Interviewer: The target is thiopurine S-methyltransferase from Cyanophyceae: MFEQQPQTLREKVKSLATESINQANPSGWFETLYAEANGDSNQVPWAKNSPHPYLQNWLEIYSPEGQGKSALVIGCGLGDDAEALAKYGFAVTAFDISQSAIAWCQQRFPDSSVNYLVADLFALDSTWQHRFDLVYECRNIQALPLNVRSQVINTVASLVATEGTLLIITRFRDDESEPEGPPWALSEGELAQFQELGLAEIHRDAFLEGEVEPIKHFRLEYRKVSL

The starting design is an 85-residue minibinder: MTEKELIEKMIELIEEEKKVLTAQIREVDAIKDKINDIFDELIENSEDPEEVEEEQKEVNEKLDKIIAGLQTSHVALGMIKDELQ

The predicted pose of the binder on its target:
Amino acid sequence: MFEQQPQTLREKVKSLATESINQANPSGWFETLYAEANGDSNQVPWAKNSPHPYLQNWLEIYSPEGQGKSALVIGCGLGDDAEALAKYGFAVTAFDISQSAIAWCQQRFPDSSVNYLVADLFALDSTWQHRFDLVYECRNIQALPLNVRSQVINTVASLVATEGTLLIITRFRDDESEPEGPPWALSEGELAQFQELGLAEIHRDAFLEGEVEPIKHFRLEYRKVSL
Amino acid sequence: MTEKELIEKMIELIEEEKKVLTAQIREVDAIKDKINDIFDELIENSEDPEEVEEEQKEVNEKLDKIIAGLQTSHVALGMIKDELQ
């Protein structure tokens, strides 16, 4: 009973992430977590077996026409968000660093049109630069330490095609100092880096989320301005 | 009426309200676009474009707060619907 409580699971995640960072492998703890879950989504703290509510809201409100357009899902986890985008007609590529998570996606969605891949955000295929009409990221940047933030922001921005959309769901912090983590909420200064890279902010939707304590989040929509 | 039929009625009421919220969000988005088209013209014709841009920022912040409130309600209704299924 107590082994399934969110606080105990969060302590495991924090320990795994800290160990991975100390070993200069900031993304390695994701595979350990998914592999140890052994097909039990209750062992993955962010696994809800449904799309994020603010992604679903965005899809319902704006009804994007995905037909003929490409989408990239960064850190797709168990695939719920990627499948939601595919239902709106996007040709979806979805990646995660965890081989176990990708295998799990393929077991959950064996008939899906989504292209699930194992890939490392720090070593992406260069042909992906400026390729995607929609790039979607939910809580993946916040799971990485601050010392790689500028590199990750630059990489994420570079994936967006001219006139393309970047959609981000993230925890937000009001001050610029380094927070305790993981996760490490994004700051206004970090978000401003997207704008410096040519991504104009179109929408910003604040919300509170959290089972124990409500935490400020943003859903952010950016548009890549043509050069 | 069966329990299933009663739950289906609750879901229908939620979907009706979500449709109203969707229309309201789209309308405020459309108004925001039109207002910003007018601000573009005002900036173009202004002797002090920076003052007009500051007013534009303040108006947009208020419109964004209205939209965020509507989005929060829409999401909350969606989550209630999911719990009923």
């Amino acid at each position: 009973m107590f082994e399934q409580q969110p606080q105990t699971l969060r302590e495991k995640v924090k320990s795994l992430a800290t160990e991975s960072i100390n070993q200069a492998n900031p993304s390695g703890w994701f595979e350990t977590l998914y592999a140890e879950a052994n097909g039990d989504s209750n062992q993955v703290p962010w696994a809800k077996n449904s799309p994020h509510p603010y992604l679903q809201n965005w899809l319902e409100i704006y009804s994007p026409e995905g037909q003929g357009k490409s989408a990239l899902v960064i850190g797709c986890g168990l695939g719920d968000d990627a499948e939601a985008l595919a239902k709106y007609g996007f040709a979806v590529t979805a990646f995660d660093i965890s081989q176990s998570a990708i295998a799990w996606c393929q077991q959950r969605f064996p008939d899906s049109s989504v292209n699930y891949l194992v890939a490392d955000l720090f070593a992406l295929d260069s042909t992906w630069q400026h390729r995607f009409d929609l790039v979607y990221e939910c809580r993946n940047i916040q799971a990485l330490p601050l010392n790689v933030r500028s590199q990750v922001i630059n990489t994420v921005a570079s994936l967006v095609a001219t006139e393309g959309t970047l959609l981000i769901i993230t925890r937000f912090r009001d001050d610029e100092s380094e927070p305790e983590g993981p996760p490490w909420a994004l700051s206004e200064g970090e978000l401003a880096q997207f704008q410096e890279l040519g991504l104009a902010e179109i929408h910003r939707d604040a919300f509170l989320e959290g089972e124990v304590e409500p935490i400020k989040h943003f859903r952010l929509e950016y548009r890549k301005v043509s050069l | 009426m069966t329990e299933k039929e009663l739950i289906e009625k609750m879901i229908e009421l939620i979907e009706e309200e979500k449709k109203v919220l969707t229309a309201q969000i789209r309308e405020v988005d459309a108004i925001k676009d039109k207002i910003n088209d007018i601000f573009d013209e005002l900036i173009e014709n202004s002797e002090d474009p920076e003052e007009v841009e500051e007013e534009q920022k303040e108006v947009n912040e208020k419109l964004d707060k209205i939209i965020a409130g509507l989005q929060t309600s829409h999401v909350a209704l969606g989550m209630i619907k999911d719990e009923l299924q």

Where do they meet?

Designer: Two binder helices lie against a helical stretch of the target, from Pro53 to Tyr62. The site also takes in the target's loop residue Ser63 and strand residues Ile202 to Phe207 and Arg219. All structures and binding outcomes here are computed, not measured.

Interviewer: Each trial alters the incumbent, the best binder so far. How would you classify Lys18Asn/Val75Phe?

Designer: Strongly affinity-reducing, by prediction. In the incumbent, Lys18 on the first helix forms a salt bridge with target Glu60, and Val75 on the second rests against target Pro53, Tyr54 and Asn57. The variant has no reliable placement. Lost charge pairing or added bulk could be responsible.

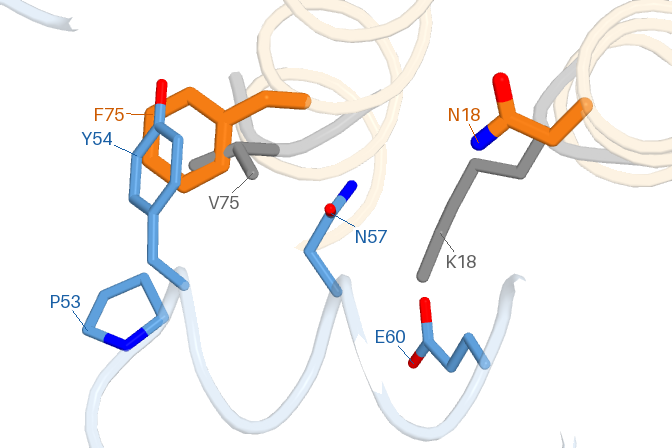
Lys18Asn/Val75Phe, with old side chains gray, new ones orange, and target Pro53, Tyr54, Asn57 and Glu60 blue. These views use one predicted model apiece and draw its polar contacts as dashes; the description keeps to bonds found in a majority of the models.

Interviewer: How does Lys32Phe fare?

Designer: About equally in predicted binding, so the incumbent stays. Neither side chain keeps up a contact with the target from this first-helix position.

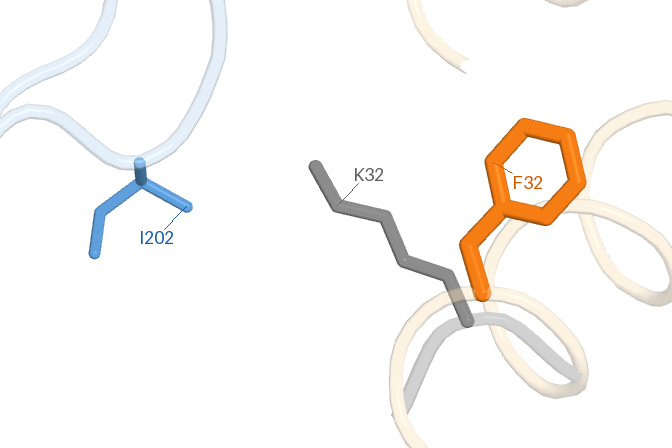
Lys32Phe, with target Ile202.

Interviewer: How does binding shift, if at all, with His74Leu?

Designer: It is predicted to shift far downward. His74, on the second helix, hydrogen-bonds to target Asn57 and lies against Glu60 and Ile61. Leucine offers neither a ring nor a polar group, which may be why the variant finds no convincing fit.

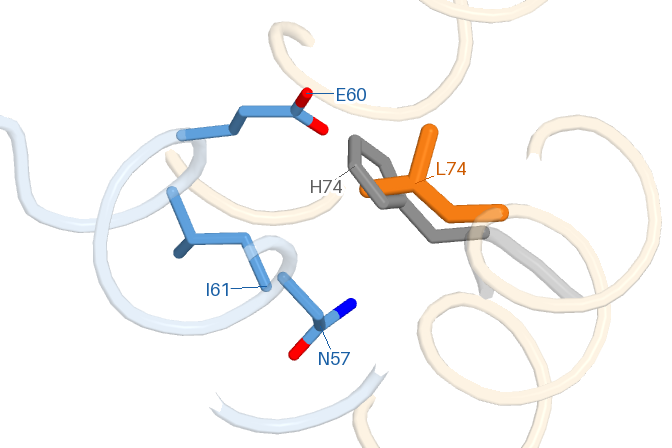
His74Leu, with target Asn57, Glu60 and Ile61.

Interviewer: Does Arg26Phe cost us anything?

Designer: Yes, a great deal of predicted binding. From the first helix, Arg26 hydrogen-bonds to target Ser63 and the backbone of Ile61. A phenyl ring can donate neither bond, a plausible cause, though the variant's position is uncertain.

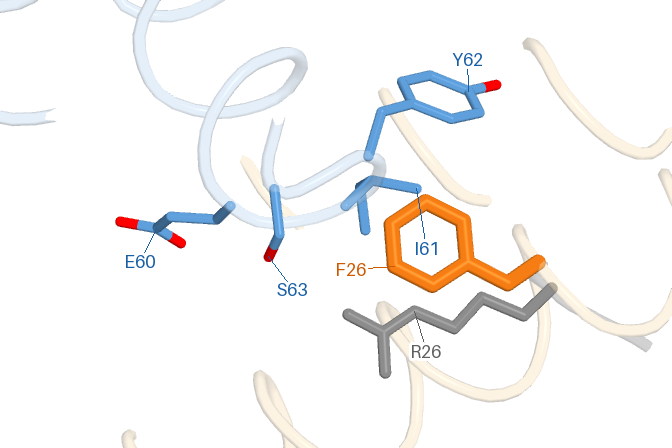
Arg26Phe overlaid on the incumbent's pose, with target Glu60, Ile61, Tyr62 and Ser63.

Interviewer: Weaker or stronger with Gln71Met?

Designer: Neither, as modelled, so glutamine stays. This second-helix position trades hydrogen bonds to target Asn57 and Tyr62 for packing against Ile61 and Tyr62, while binder Arg26 loses its bond to target Ser63. Nonpolar contact may offset the missing bonds.

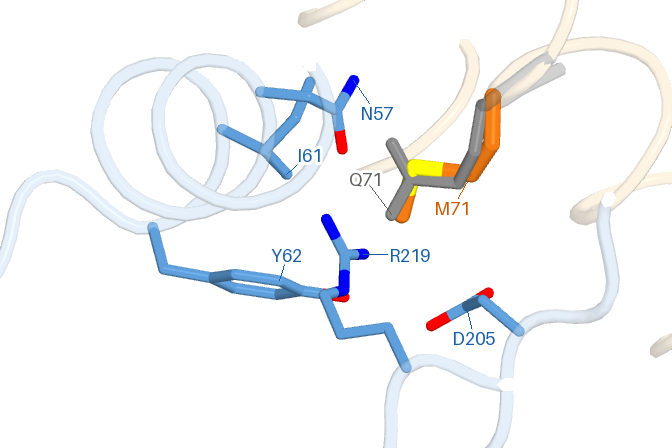
Gln71Met, with target Asn57, Ile61, Tyr62, Asp205 and Arg219.

Interviewer: What would you expect from Met79Val?

Designer: Expect roughly unchanged binding, and the same incumbent. Both side chains touch target Pro53 from late in the second helix, so the shorter one seems sufficient. Binder Arg26 again lets go of target Ser63.

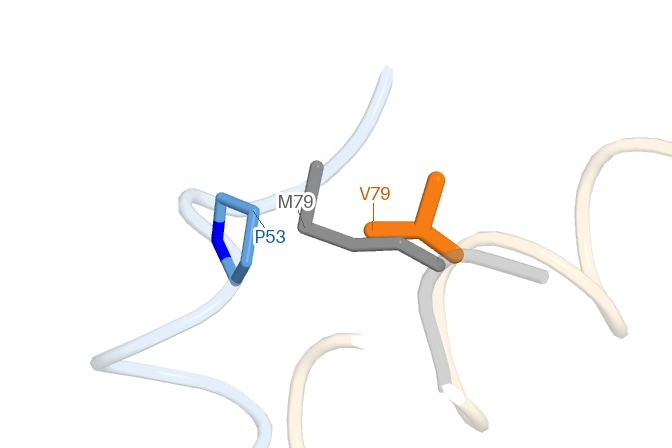
Met79Val, with target Pro53.

Interviewer: How would you classify His74Gly?

Designer: As strongly reducing computed affinity. No trustworthy complex emerges. Glycine removes the side chain that meets target Asn57, Glu60 and Ile61, and may loosen the helix. Since helix-friendly leucine also does badly, lost contacts are the likelier shared cause.

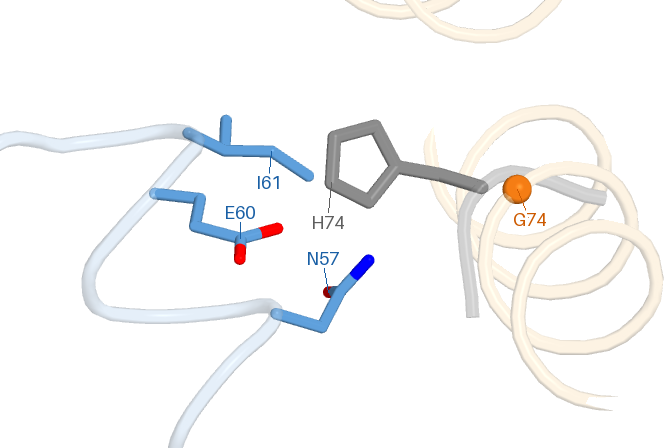
His74Gly, with target Asn57, Glu60 and Ile61.

Interviewer: How does Thr72Asn compare with the incumbent?

Designer: It fares better in the predictions and becomes the incumbent. Like threonine, asparagine hydrogen-bonds from the second helix to target Tyr54, but it also bonds to the backbone of target Ala206. Its amide apparently bridges the target's helix and strand. The gain comes despite binder Arg26 losing its bond to target Ser63.

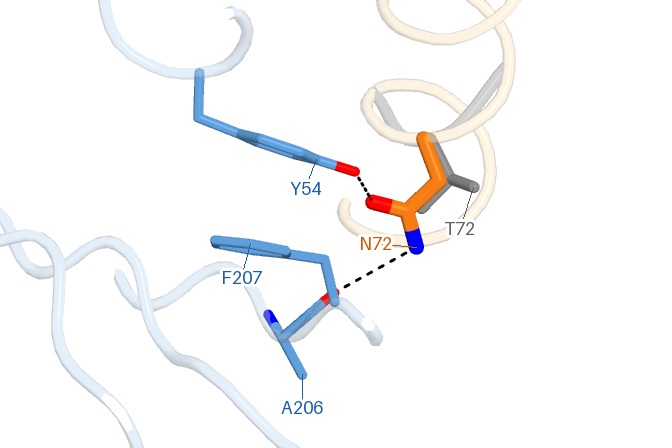
Thr72Asn, with target Tyr54, Ala206 and Phe207.

Interviewer: Does binding shift with Thr22Tyr?

Designer: Sharply downward, by prediction. Thr22, on the first helix, sits against target Ile61. The variant cannot be placed with confidence, perhaps because tyrosine is too large for that space.

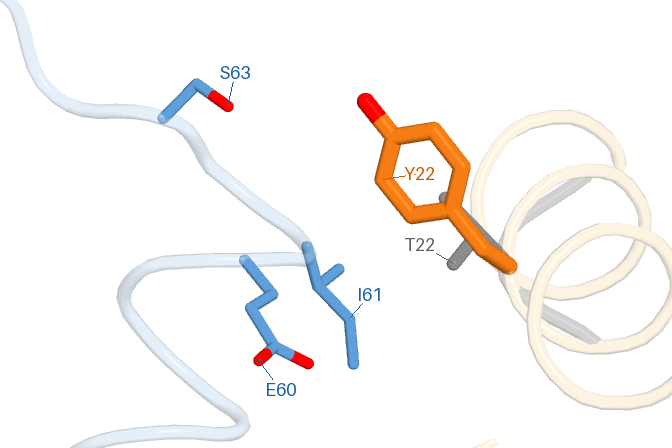
Thr22Tyr, with target Glu60, Ile61 and Ser63.

Interviewer: Is there any cost to Asp64Trp?

Designer: Yes, predicted binding falls. Asp64, on the second helix, only grazes target Arg204, and tryptophan merely brushes Arg204 and Ile202. Such faint contacts don't explain the loss.

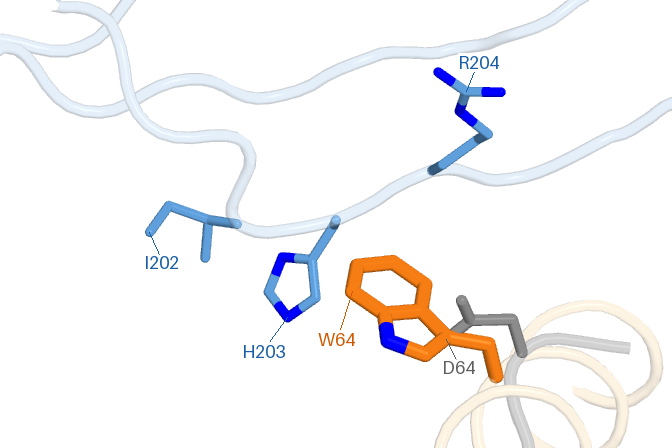
Asp64Trp, with target Ile202, His203 and Arg204.

Interviewer: Weaker or stronger with Asp64Asn/Gln71His?

Designer: Stronger, as modelled, and both replacements are carried forward. Asn64, like the aspartate, hardly reaches target Arg204. Where Gln71 hydrogen-bonds to target Asn57 and Tyr62, His71 bonds to Asn57 and Arg219 and presses against Asn57, Ile61 and Tyr62. A polar ring may suit this mixed surface, but neither replacement appears alone, so the credit belongs to the pair.

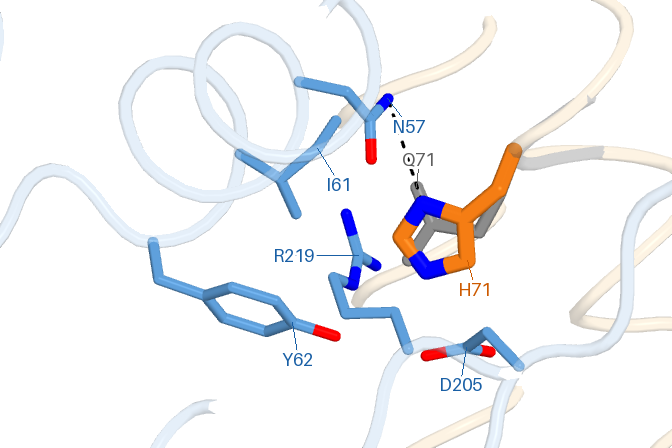
Gln71His, with target Asn57, Ile61, Tyr62, Asp205 and Arg219.

Interviewer: What would you expect with Val75Thr?

Designer: Weaker binding, likely. Threonine keeps valine's contacts with target Pro53 and Tyr54, but hydrogen-bonds to Asn57 instead of packing against it. The two are similar in size, so the new bond may not repay the cost of taking a hydroxyl out of water.

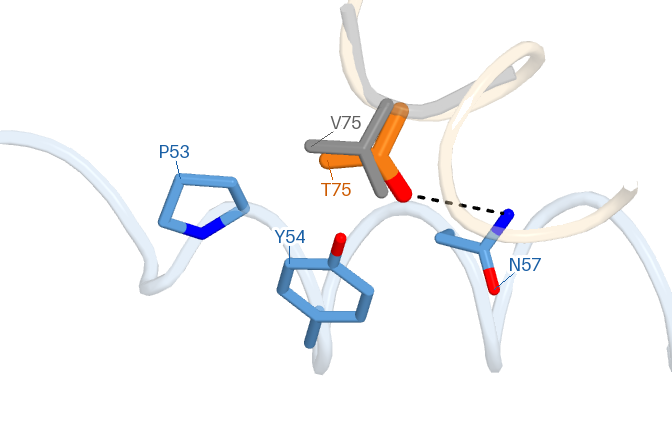
Val75Thr, with target Pro53, Tyr54 and Asn57.

Interviewer: How would you classify Val75Tyr?

Designer: Severely affinity-reducing, by prediction. Valine's fit against target Pro53, Tyr54 and Asn57 gives way to an uncertain arrangement. Crowding is a reasonable inference, consistent with the earlier pair that puts phenylalanine here.

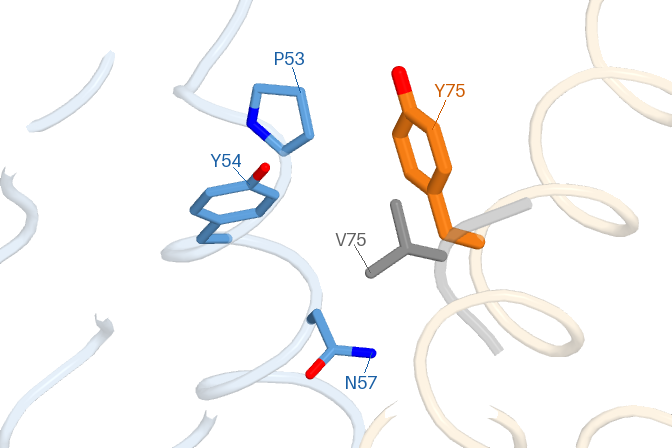
Val75Tyr, with target Pro53, Tyr54 and Asn57.

Interviewer: How does Ala68Ser fare?

Designer: Better in computed binding, making it the new incumbent. Serine preserves alanine's contact from the second helix to target Asp205 and adds a hydrogen bond to the backbone of Ala206. Binder Asn72 also regains its own bond to that backbone, which is missing in the preceding incumbent. A small hydroxyl-bearing side chain seems to help secure the strand.

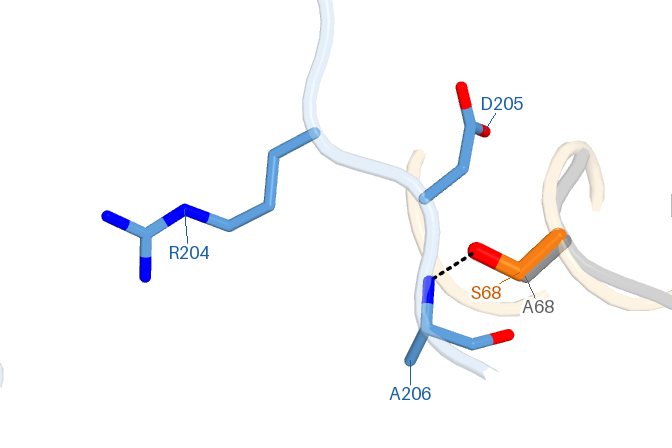
Ala68Ser, with target Arg204, Asp205 and Ala206.

Interviewer: How does binding shift, if at all, with Lys19Glu/His74Tyr?

Designer: No real shift is predicted, so neither is kept. Position 19, on the first helix, has no lasting target contact either way. Tyr74 lies against target Asn57 and Ile61 and hydrogen-bonds to Glu60, whereas histidine bonds to Asn57. Binder Lys18 loses its salt bridge to target Glu60, and binder Val75 its contact with target Pro53. Another polar ring may be acceptable at 74, though tyrosine appears only in this pair.

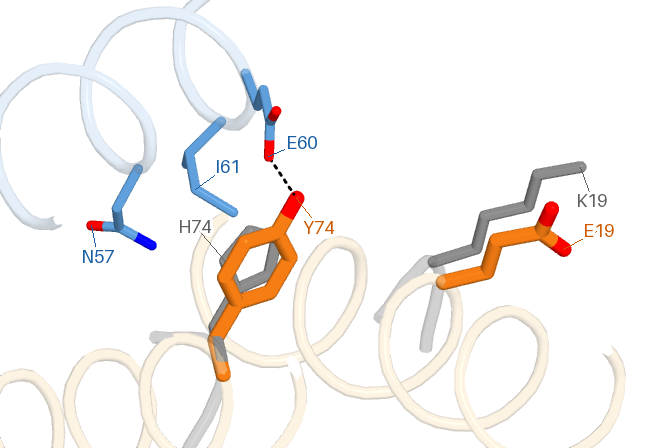
Lys19Glu/His74Tyr, with target Asn57, Glu60 and Ile61.

Interviewer: Does Ser68Arg cost us anything?

Designer: Yes, the predicted loss is large. Arginine touches target Ala206 but gives up serine's backbone bond there and its contact with Asp205. Binder Asp29 and His71 both lose hydrogen bonds to target Tyr62, and His71 no longer packs against target Asn57. The long side chain probably unsettles the neighbouring interface.

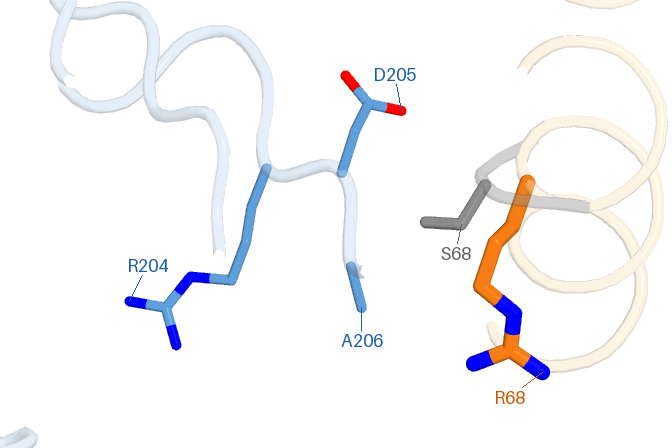
Ser68Arg, with target Arg204, Asp205 and Ala206.

Interviewer: Which design is best overall?

Designer: The one carrying Asp64Asn/Ala68Ser/Gln71His/Thr72Asn. Its predicted binding is far better than the starting design's, and its interface is modelled with confidence.

Its sequence is: MTEKELIEKMIELIEEEKKVLTAQIREVDAIKDKINDIFDELIENSEDPEEVEEEQKEVNEKLNKIISGLHNSHVALGMIKDELQ

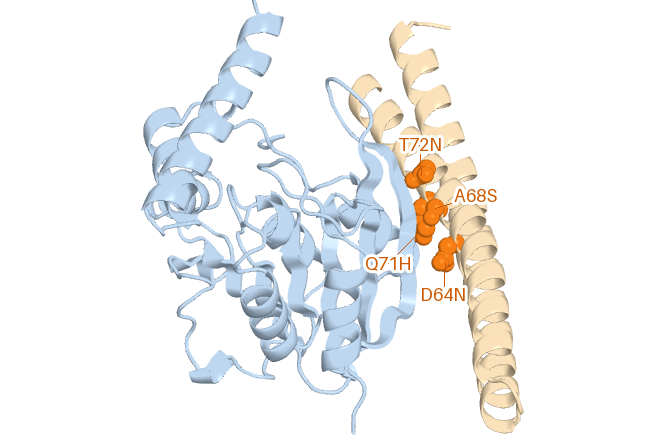
The final complex, with the target pale blue, the binder pale orange, and side chains that differ from the start as orange spheres.

Interviewer: So what does this target want from a binder?

Designer: On the binder's second helix, the predictions favor compact polar side chains that reach the target's strands. Ser68 and Asn72 both bond to the backbone of target Ala206, and Asn72 also holds target Tyr54. His71, adopted together with Asn64, links target Asn57, Tyr62 and Arg219. Position 74 seems to need a ring that can hydrogen-bond, and position 75 a small nonpolar side chain such as valine.

On the first helix, they favor keeping a small Thr22 against target Ile61 and Arg26 bonded to that residue's backbone, while the bond to target Ser63 looks dispensable. Binder Lys18, Ile25 and Asp29 meet target Glu60, Ile61 and Tyr62 respectively, though no trial isolates their contributions.

The predictions argue against bulk at binder positions 22, 68 and 75, tryptophan at 64, threonine at 75, and side chains unable to hydrogen-bond at 26 or 74.